# Stepwise substitutions in a minibinder against RuvC

The target is RuvC, a Holliday junction nuclease from a Bacteroidota bacterium.

Target sequence: MGGALMVMGLDLGSQEVGLAVVESLEGRFVLRVCLGYRLGRTSMPERLEKLHRWLSAQLQAWPAALVAIEEPFVGKNARSALALGTVKGLVWGMLLGLGRPAPLLLAPAQVKKAITGQAHAPKEQVAAMLIHYLRETPPLPDNTHATDAVAIALAATFLQNSPIKRTLTSRAER

Starting design: SDELVDALMAAGLAYNVYVYERLRRNAPGDPEAEEQARDFGEALAEQLDEFARDREERKRRRR

Structure prediction before any mutation:
Amino acid sequence: MGGALMVMGLDLGSQEVGLAVVESLEGRFVLRVCLGYRLGRTSMPERLEKLHRWLSAQLQAWPAALVAIEEPFVGKNARSALALGTVKGLVWGMLLGLGRPAPLLLAPAQVKKAITGQAHAPKEQVAAMLIHYLRETPPLPDNTHATDAVAIALAATFLQNSPIKRTLTSRAER
Amino acid sequence: SDELVDALMAAGLAYNVYVYERLRRNAPGDPEAEEQARDFGEALAEQLDEFARDREERKRRRR
Repeated sequence: MGGALMVMGLDLGSQEVGLAVVESLEGRFVLRVCLGYRLGRTSMPERLEKLHRWLSAQLQAWPAALVAIEEPFVGKNARSALALGTVKGLVWGMLLGLGRPAPLLLAPAQVKKAITGQAHAPKEQVAAMLIHYLRETPPLPDNTHATDAVAIALAATFLQNSPIKRTLTSRAER
Repeated sequence: SDELVDALMAAGLAYNVYVYERLRRNAPGDPEAEEQARDFGEALAEQLDEFARDREERKRRRR
């Protein structure tokens, strides 16, 4: 048994955010919540203000959850990467201000490998495999940000429960 | 409030500086990675300029 664990996965887009909370208990994985939230196409300051308000409520609802996000990836145009980084910076700043642990960072390939066994699996294969890990889960929403957040949360749960990964994470936390 | 908005934008800018540092650290010897780092750095400079302009506009609206 890897111990009890709760992970909030965030799929951070510049115009929409996915959020999922996965609870691990006695080798079982339960999806507690799975949401999408639209920030819209207004100015970045307005979108950050909306996200701050909404995410503050979510963090308060799940105070014991470790937060997981994907590592920064710059493979598209620079302005898109900046917009995503701005949203990620908000999340990091909120956790710091609340005195909560820094987010767990996962590379996209780590998420795919944890879920499918293949680092380069297509997103549809990742999404299709999620239901095989989760107990008594209703159909996942037709929202790619929400389902990507489930994948992030579940992958982080798997990696956090590994004895080798938990040892390395503990040493990095202070 | 304007103070909250400034703080949120500052957190985003700080994280993007971190991303830029990672790009620069990993770029030497790879011309495509070097171009990505330059492009990101230029976009970051534009983001800083936009932040300054947005603050000035909000100050004017309060008068």

The starting design is a 63-residue minibinder that lays two helices against a mostly helical surface. On its first helix, Leu4, Val5, Leu8 and Met9 cover the target's Met44 to His52 stretch, while Tyr15 and Asn16 sit near target Gly85. On its second, Phe40, Leu44 and Gln47 gather around target Leu82, and Glu46 forms a salt bridge with target Arg79.

All structures and binding outcomes here are computed, not measured. Each step modifies the best design so far, called the parent, and is compared with it.

Step 1. N16P with Q47Y weakens predicted binding. Binder Asn16 and Gln47 both hydrogen-bond to target Thr86, and Asn16 also bonds to the backbone of target Leu82. The proline and tyrosine stay against the target but make none of these bonds, which may explain the loss. Both substitutions are dropped.

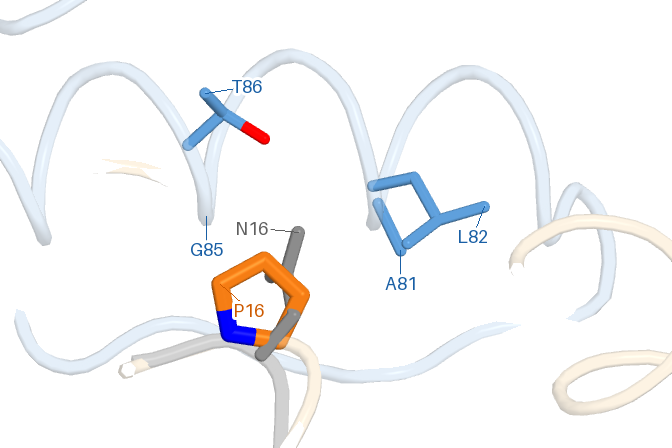
N16P beside target Leu82, Gly85 and Thr86, with the old side chain in gray, the new one in orange and target residues in blue. In every panel, a dashed line is a polar contact in that particular model; a bond that most other predictions lack is treated as absent in the text.

Step 2. The R55L, R58Y variant is predicted to be a better binder than the parent. Neither arginine holds a lasting contact. Leu55 now rests on target Pro45, and Tyr58 lies across target Pro45, Glu46 and Glu49, hydrogen-bonding to the last. Binder Phe51 also reaches target Met44 and Thr86. Covering the nonpolar proline ring probably helps, and this variant becomes the parent.

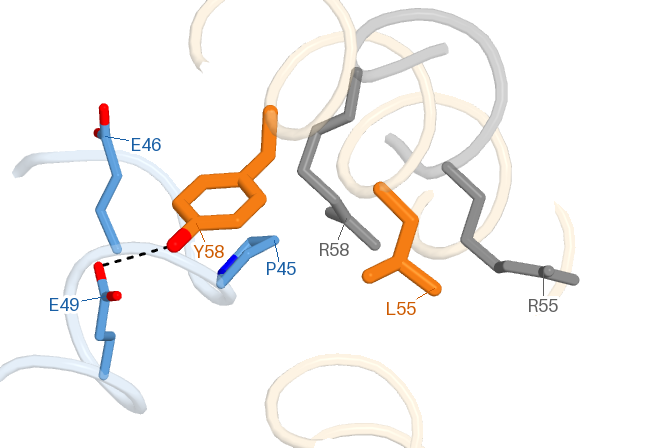
R58Y and R55L near target Pro45, Glu46 and Glu49, with the old binder laid onto the new pose.

Step 3. E50D with F51I brings a computed loss in affinity. The shorter Asp50 keeps the glutamate's salt bridge to target Arg79, but Ile51 gives up the phenylalanine's contacts with target Met44 and Thr86. Losing the ring's reach is the likelier cause, though it is not tested alone. The parent stays.

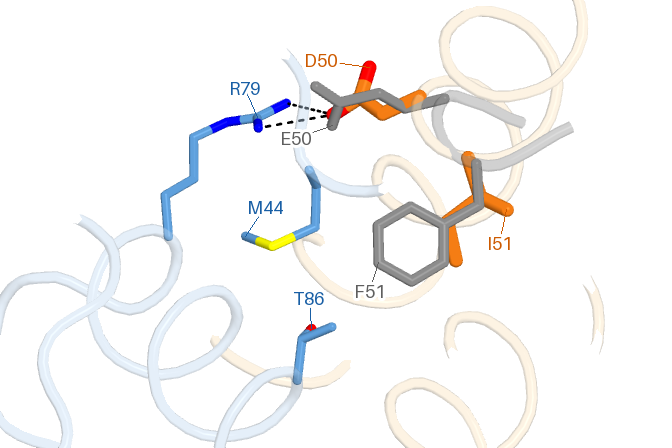
E50D and F51I with target Met44, Arg79 and Thr86.

Step 4. The variant carrying V5L, N16P, P28R and Q47Y is modelled to bind more tightly than the parent. Binder position 5 shifts from target Pro45 to Glu49, while loop position 28 stays off the target. Pro16 gives up the asparagine's hydrogen bonds and sits against target Gly85 and Thr86. Tyr47 spreads over target Arg79, Leu82 and Ala83 and, unlike in step 1, hydrogen-bonds to Thr86. Binder Tyr15 also gains a hydrogen bond to target Lys88.

A pair that loses in step 1 thus belongs to a gain here, suggesting that its effect depends on the surrounding sequence. No single substitution can take the credit, and all four carry forward.

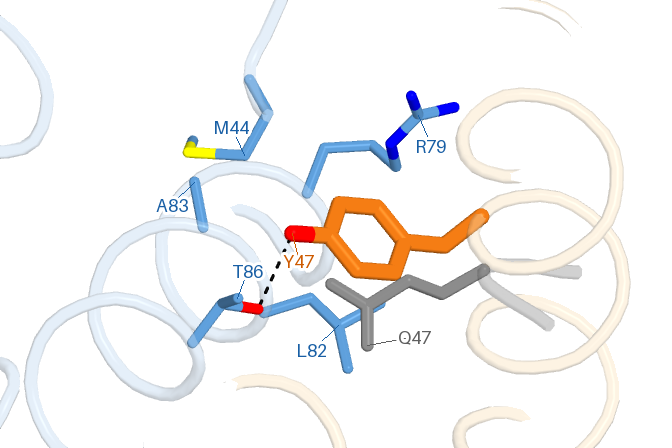
Q47Y among target Arg79, Leu82, Ala83 and Thr86.

Step 5. D39E with F40Y yields a binder expected to grip the target about as firmly as the parent. Binder position 39 stays off the interface, and either ring at position 40 leans on target Leu82, so the added hydroxyl seems to contribute little. Neither is kept.

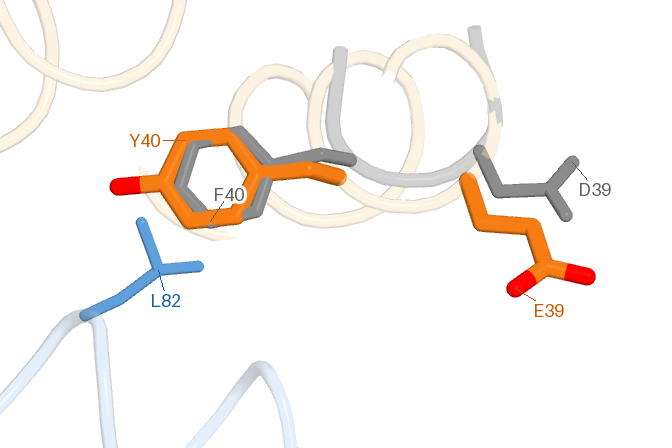
F40Y and D39E, shown with target Leu82.

Step 6. The binder is changed by R22Q and D39E, with no net effect on predicted binding. Neither position engages the target consistently before or after, which fits the flat result. The parent is retained.

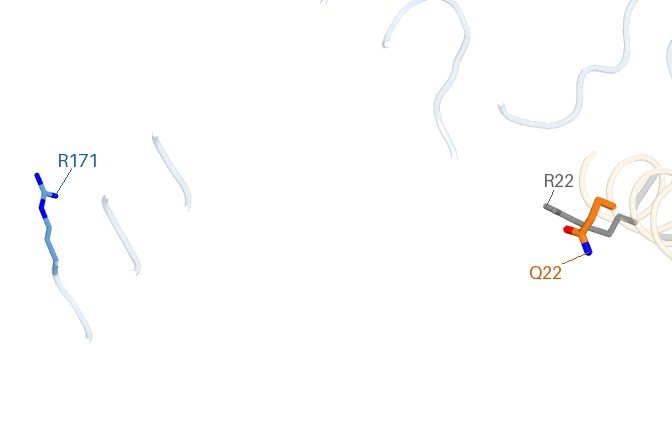
R22Q, shown with target Arg171.

Step 7. Together, L5M, R22A, F40L and E50P greatly weaken predicted binding. The variant cannot be placed reliably on the target, so its contacts are unknown. In the parent, Leu5 meets target Glu49, Phe40 meets target Leu82, and Glu50 pairs with target Arg79. Proline at position 50 removes that charge and may distort the second helix, but any of the four could contribute. All are discarded.

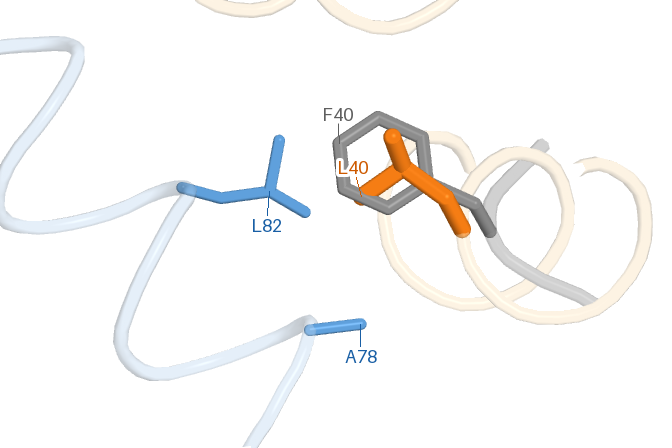
F40L near target Ala78 and Leu82.

Step 8. In the predictions, the M9A, F40Y variant looks like a better binder than the parent. Binder Met9 lies against target Pro45 and Leu48, whereas alanine only grazes Leu48. Tyr40 keeps the contact with target Leu82, and binder Ala11 newly meets target Leu90. Since F40Y makes little difference in step 5, the smaller residue at position 9 may be what helps, perhaps by letting the helix settle closer. Both substitutions enter the new parent.

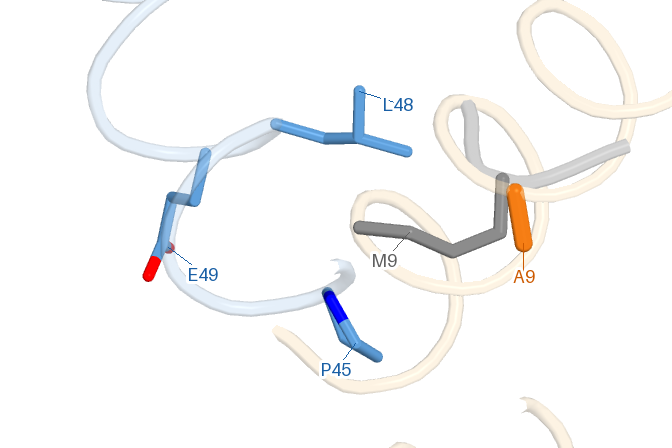
M9A beside target Pro45, Leu48 and Glu49.

Step 9. L8I with Y58F gives essentially no change in computed affinity. Ile8 keeps target His52 and Leu90 while trading Glu49 for Leu48. Phe58 covers the same target residues as the tyrosine without bonding to Glu49, suggesting that the ring matters more than its hydroxyl. The parent stays.

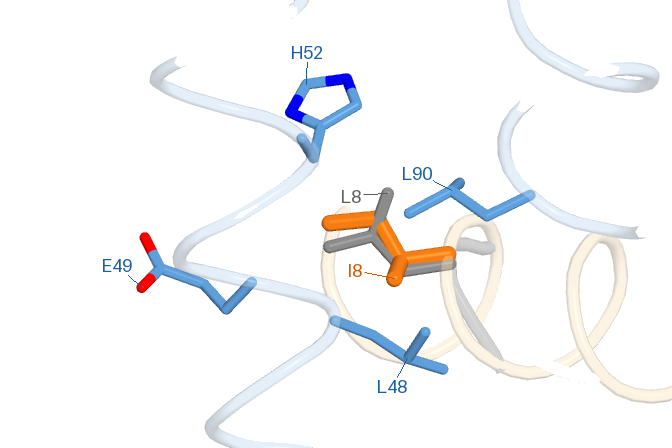
L8I among target Leu48, Glu49, His52 and Leu90.

Step 10. The G12T, E50Y variant is predicted to bind far less tightly than the parent. Binder Gly12 lightly brushes target Gly85, Thr86, Gly89 and Leu90. Threonine presses a branched side chain against target Leu48, Thr86 and Leu90, where there may be too little room. Tyr50 meanwhile forfeits the salt bridge to target Arg79. Crowding, the lost charge or both could be responsible, and the pair is dropped.

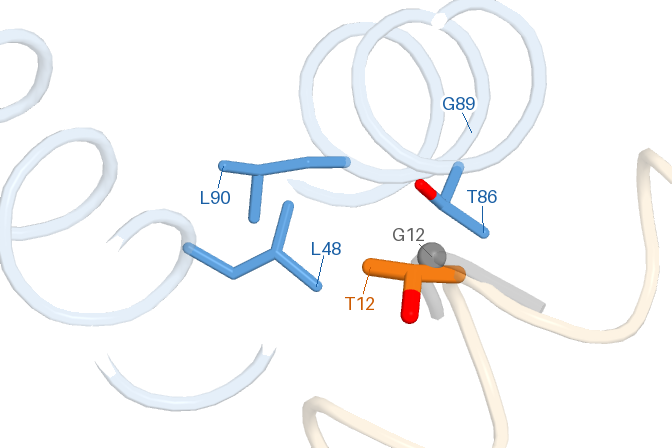
G12T facing target Leu48, Thr86, Gly89 and Leu90.

Step 11. L8E with L13I yields a binder modelled to hold on about as firmly as the parent. Glu8 retains the leucine's contacts with target Glu49, His52 and Leu90 and adds a hydrogen bond to His52, which may offset the cost of a charge there. Binder position 13 only skims target Thr86 either way. Neither is adopted.

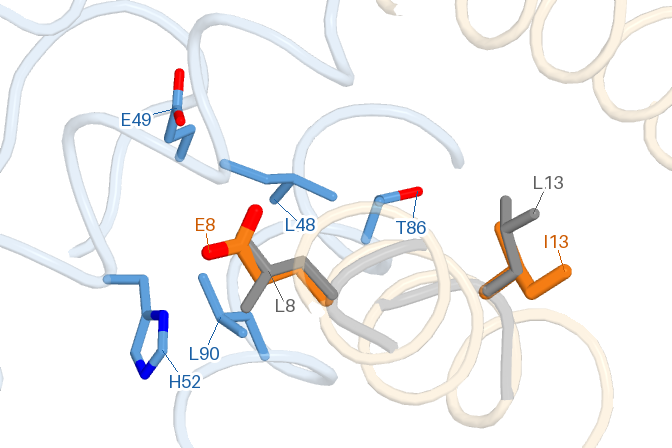
L8E and L13I with target Leu48, Glu49, His52, Thr86 and Leu90.

Step 12. The binder receives A43V and F51L, and predicted binding is impaired. Val43 makes fuller contact than alanine with target Ala78 and Leu82, and adds Arg79. Leu51 keeps target Met44 and Pro45 but loses Leu48. As in step 3, a smaller aliphatic residue seems a poor replacement for the ring, although the valine could share the blame. The parent stands.

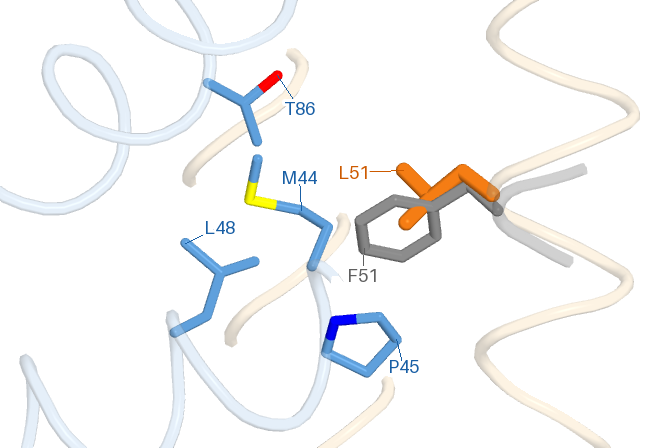
F51L near target Met44, Pro45, Leu48 and Thr86.

Step 13. Y15N, A43Y, F51E and D54Q sharply weaken predicted binding. No trustworthy complex emerges, so only the parent's contacts offer clues. The set removes the Tyr15 ring from target Gly85, Lys88 and Gly89, puts a charge where Phe51 meets a nonpolar patch, and adds bulk at binder position 43. It also alters Asp54, which lies against target Ser43 and Pro45. These effects cannot be separated, and nothing carries forward.

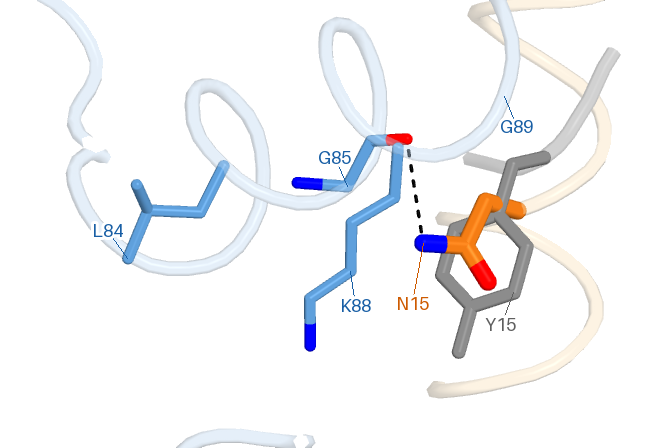
Y15N beside target Leu84, Gly85, Lys88 and Gly89.

Step 14. The A11L, P16A variant is expected to be a worse binder than the parent. Leu11 keeps the alanine's contact with target Leu90 and extends to Gly93. Ala16 loses the proline's fit against target Gly85 and Thr86 and merely brushes Leu82. That loss may outweigh the added contact, or the leucine may be too bulky. Both are dropped.

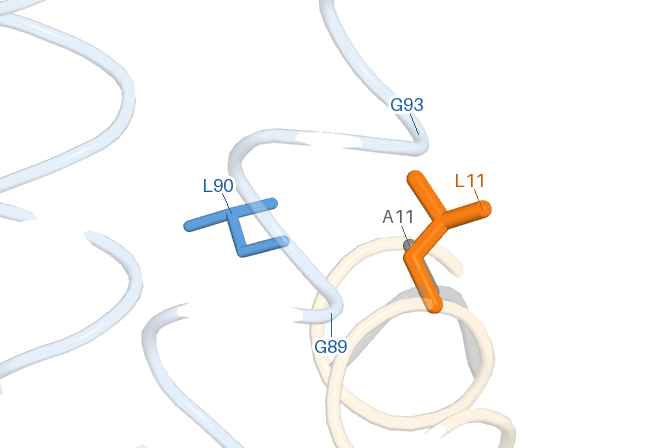
A11L near target Gly89, Leu90 and Gly93.

Step 15. L5H with L13H brings a large loss in computed affinity. Neither histidine stays on the target, whereas Leu5 meets target Glu49 and Leu13 skims target Thr86. Binder Leu8 also loses target Glu49 and His52 to binder Leu4, and Pro16 loses target Thr86. One or both polar rings may unsettle how the first helix sits. The parent stays.

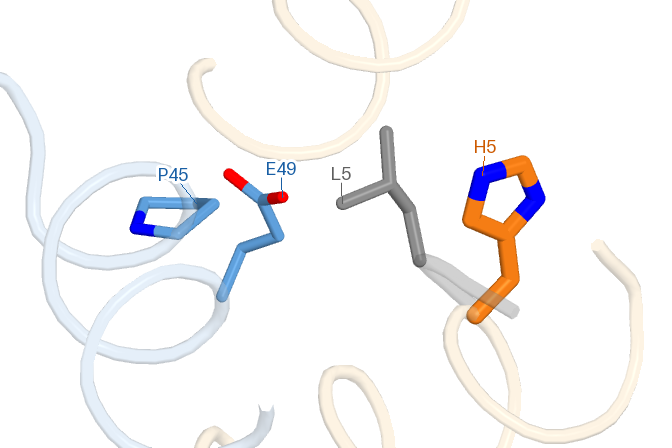
L5H near target Pro45 and Glu49.

Step 16. The L5A, R62A variant is predicted to bind about as tightly as the parent. Both Leu5's contact and Arg62's salt bridge with target Glu49 disappear, so these edge interactions appear dispensable. The drop in step 15 therefore probably reflects more than losing Leu5. The parent is kept.

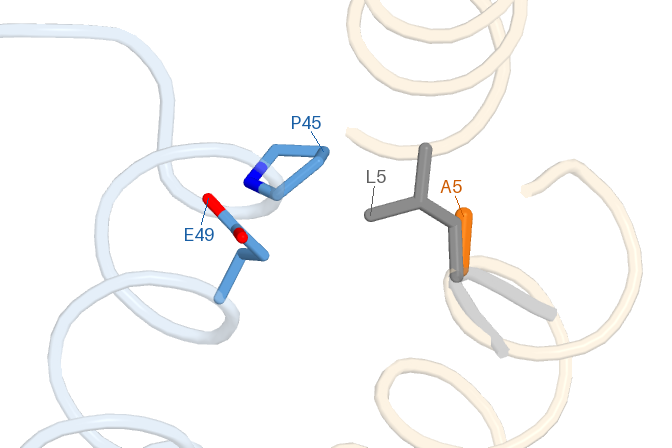
L5A near target Pro45 and Glu49.

The best design overall comes from step 8 and carries V5L, M9A, N16P, P28R, F40Y, Q47Y, R55L and R58Y. It is predicted to bind far better than the start, with a confidently modelled interface.

Final design: SDELLDALAAAGLAYPVYVYERLRRNARGDPEAEEQARDYGEALAEYLDEFARDLEEYKRRRR

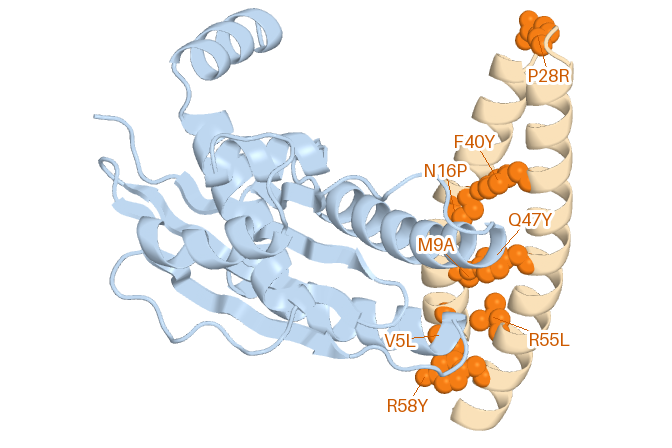
The final complex, with the target in pale blue, the binder in pale orange and side chains that differ from the start as orange spheres.

The predictions favor a binder that covers two regions of this target. Around target Met44, Pro45 and Leu48, they favor phenylalanine at binder position 51, leucine at 55, an aromatic ring at 58 and a small residue at 9. Along the target helix from Arg79 to Leu90, they favor aromatic rings at binder positions 15, 40 and 47, leucine at 44, glycine at 12, proline at 16 in this sequence context, and an acidic residue at 50 to pair with Arg79. Binder positions 8, 39 and 62 look more forgiving.

Most of these preferences are inferred from grouped substitutions. With that caution, the predictions argue against replacing the rings at binder positions 15 and 51, adding bulk at 12 or 43, removing the charge at 50, and placing histidines at 5 and 13 together.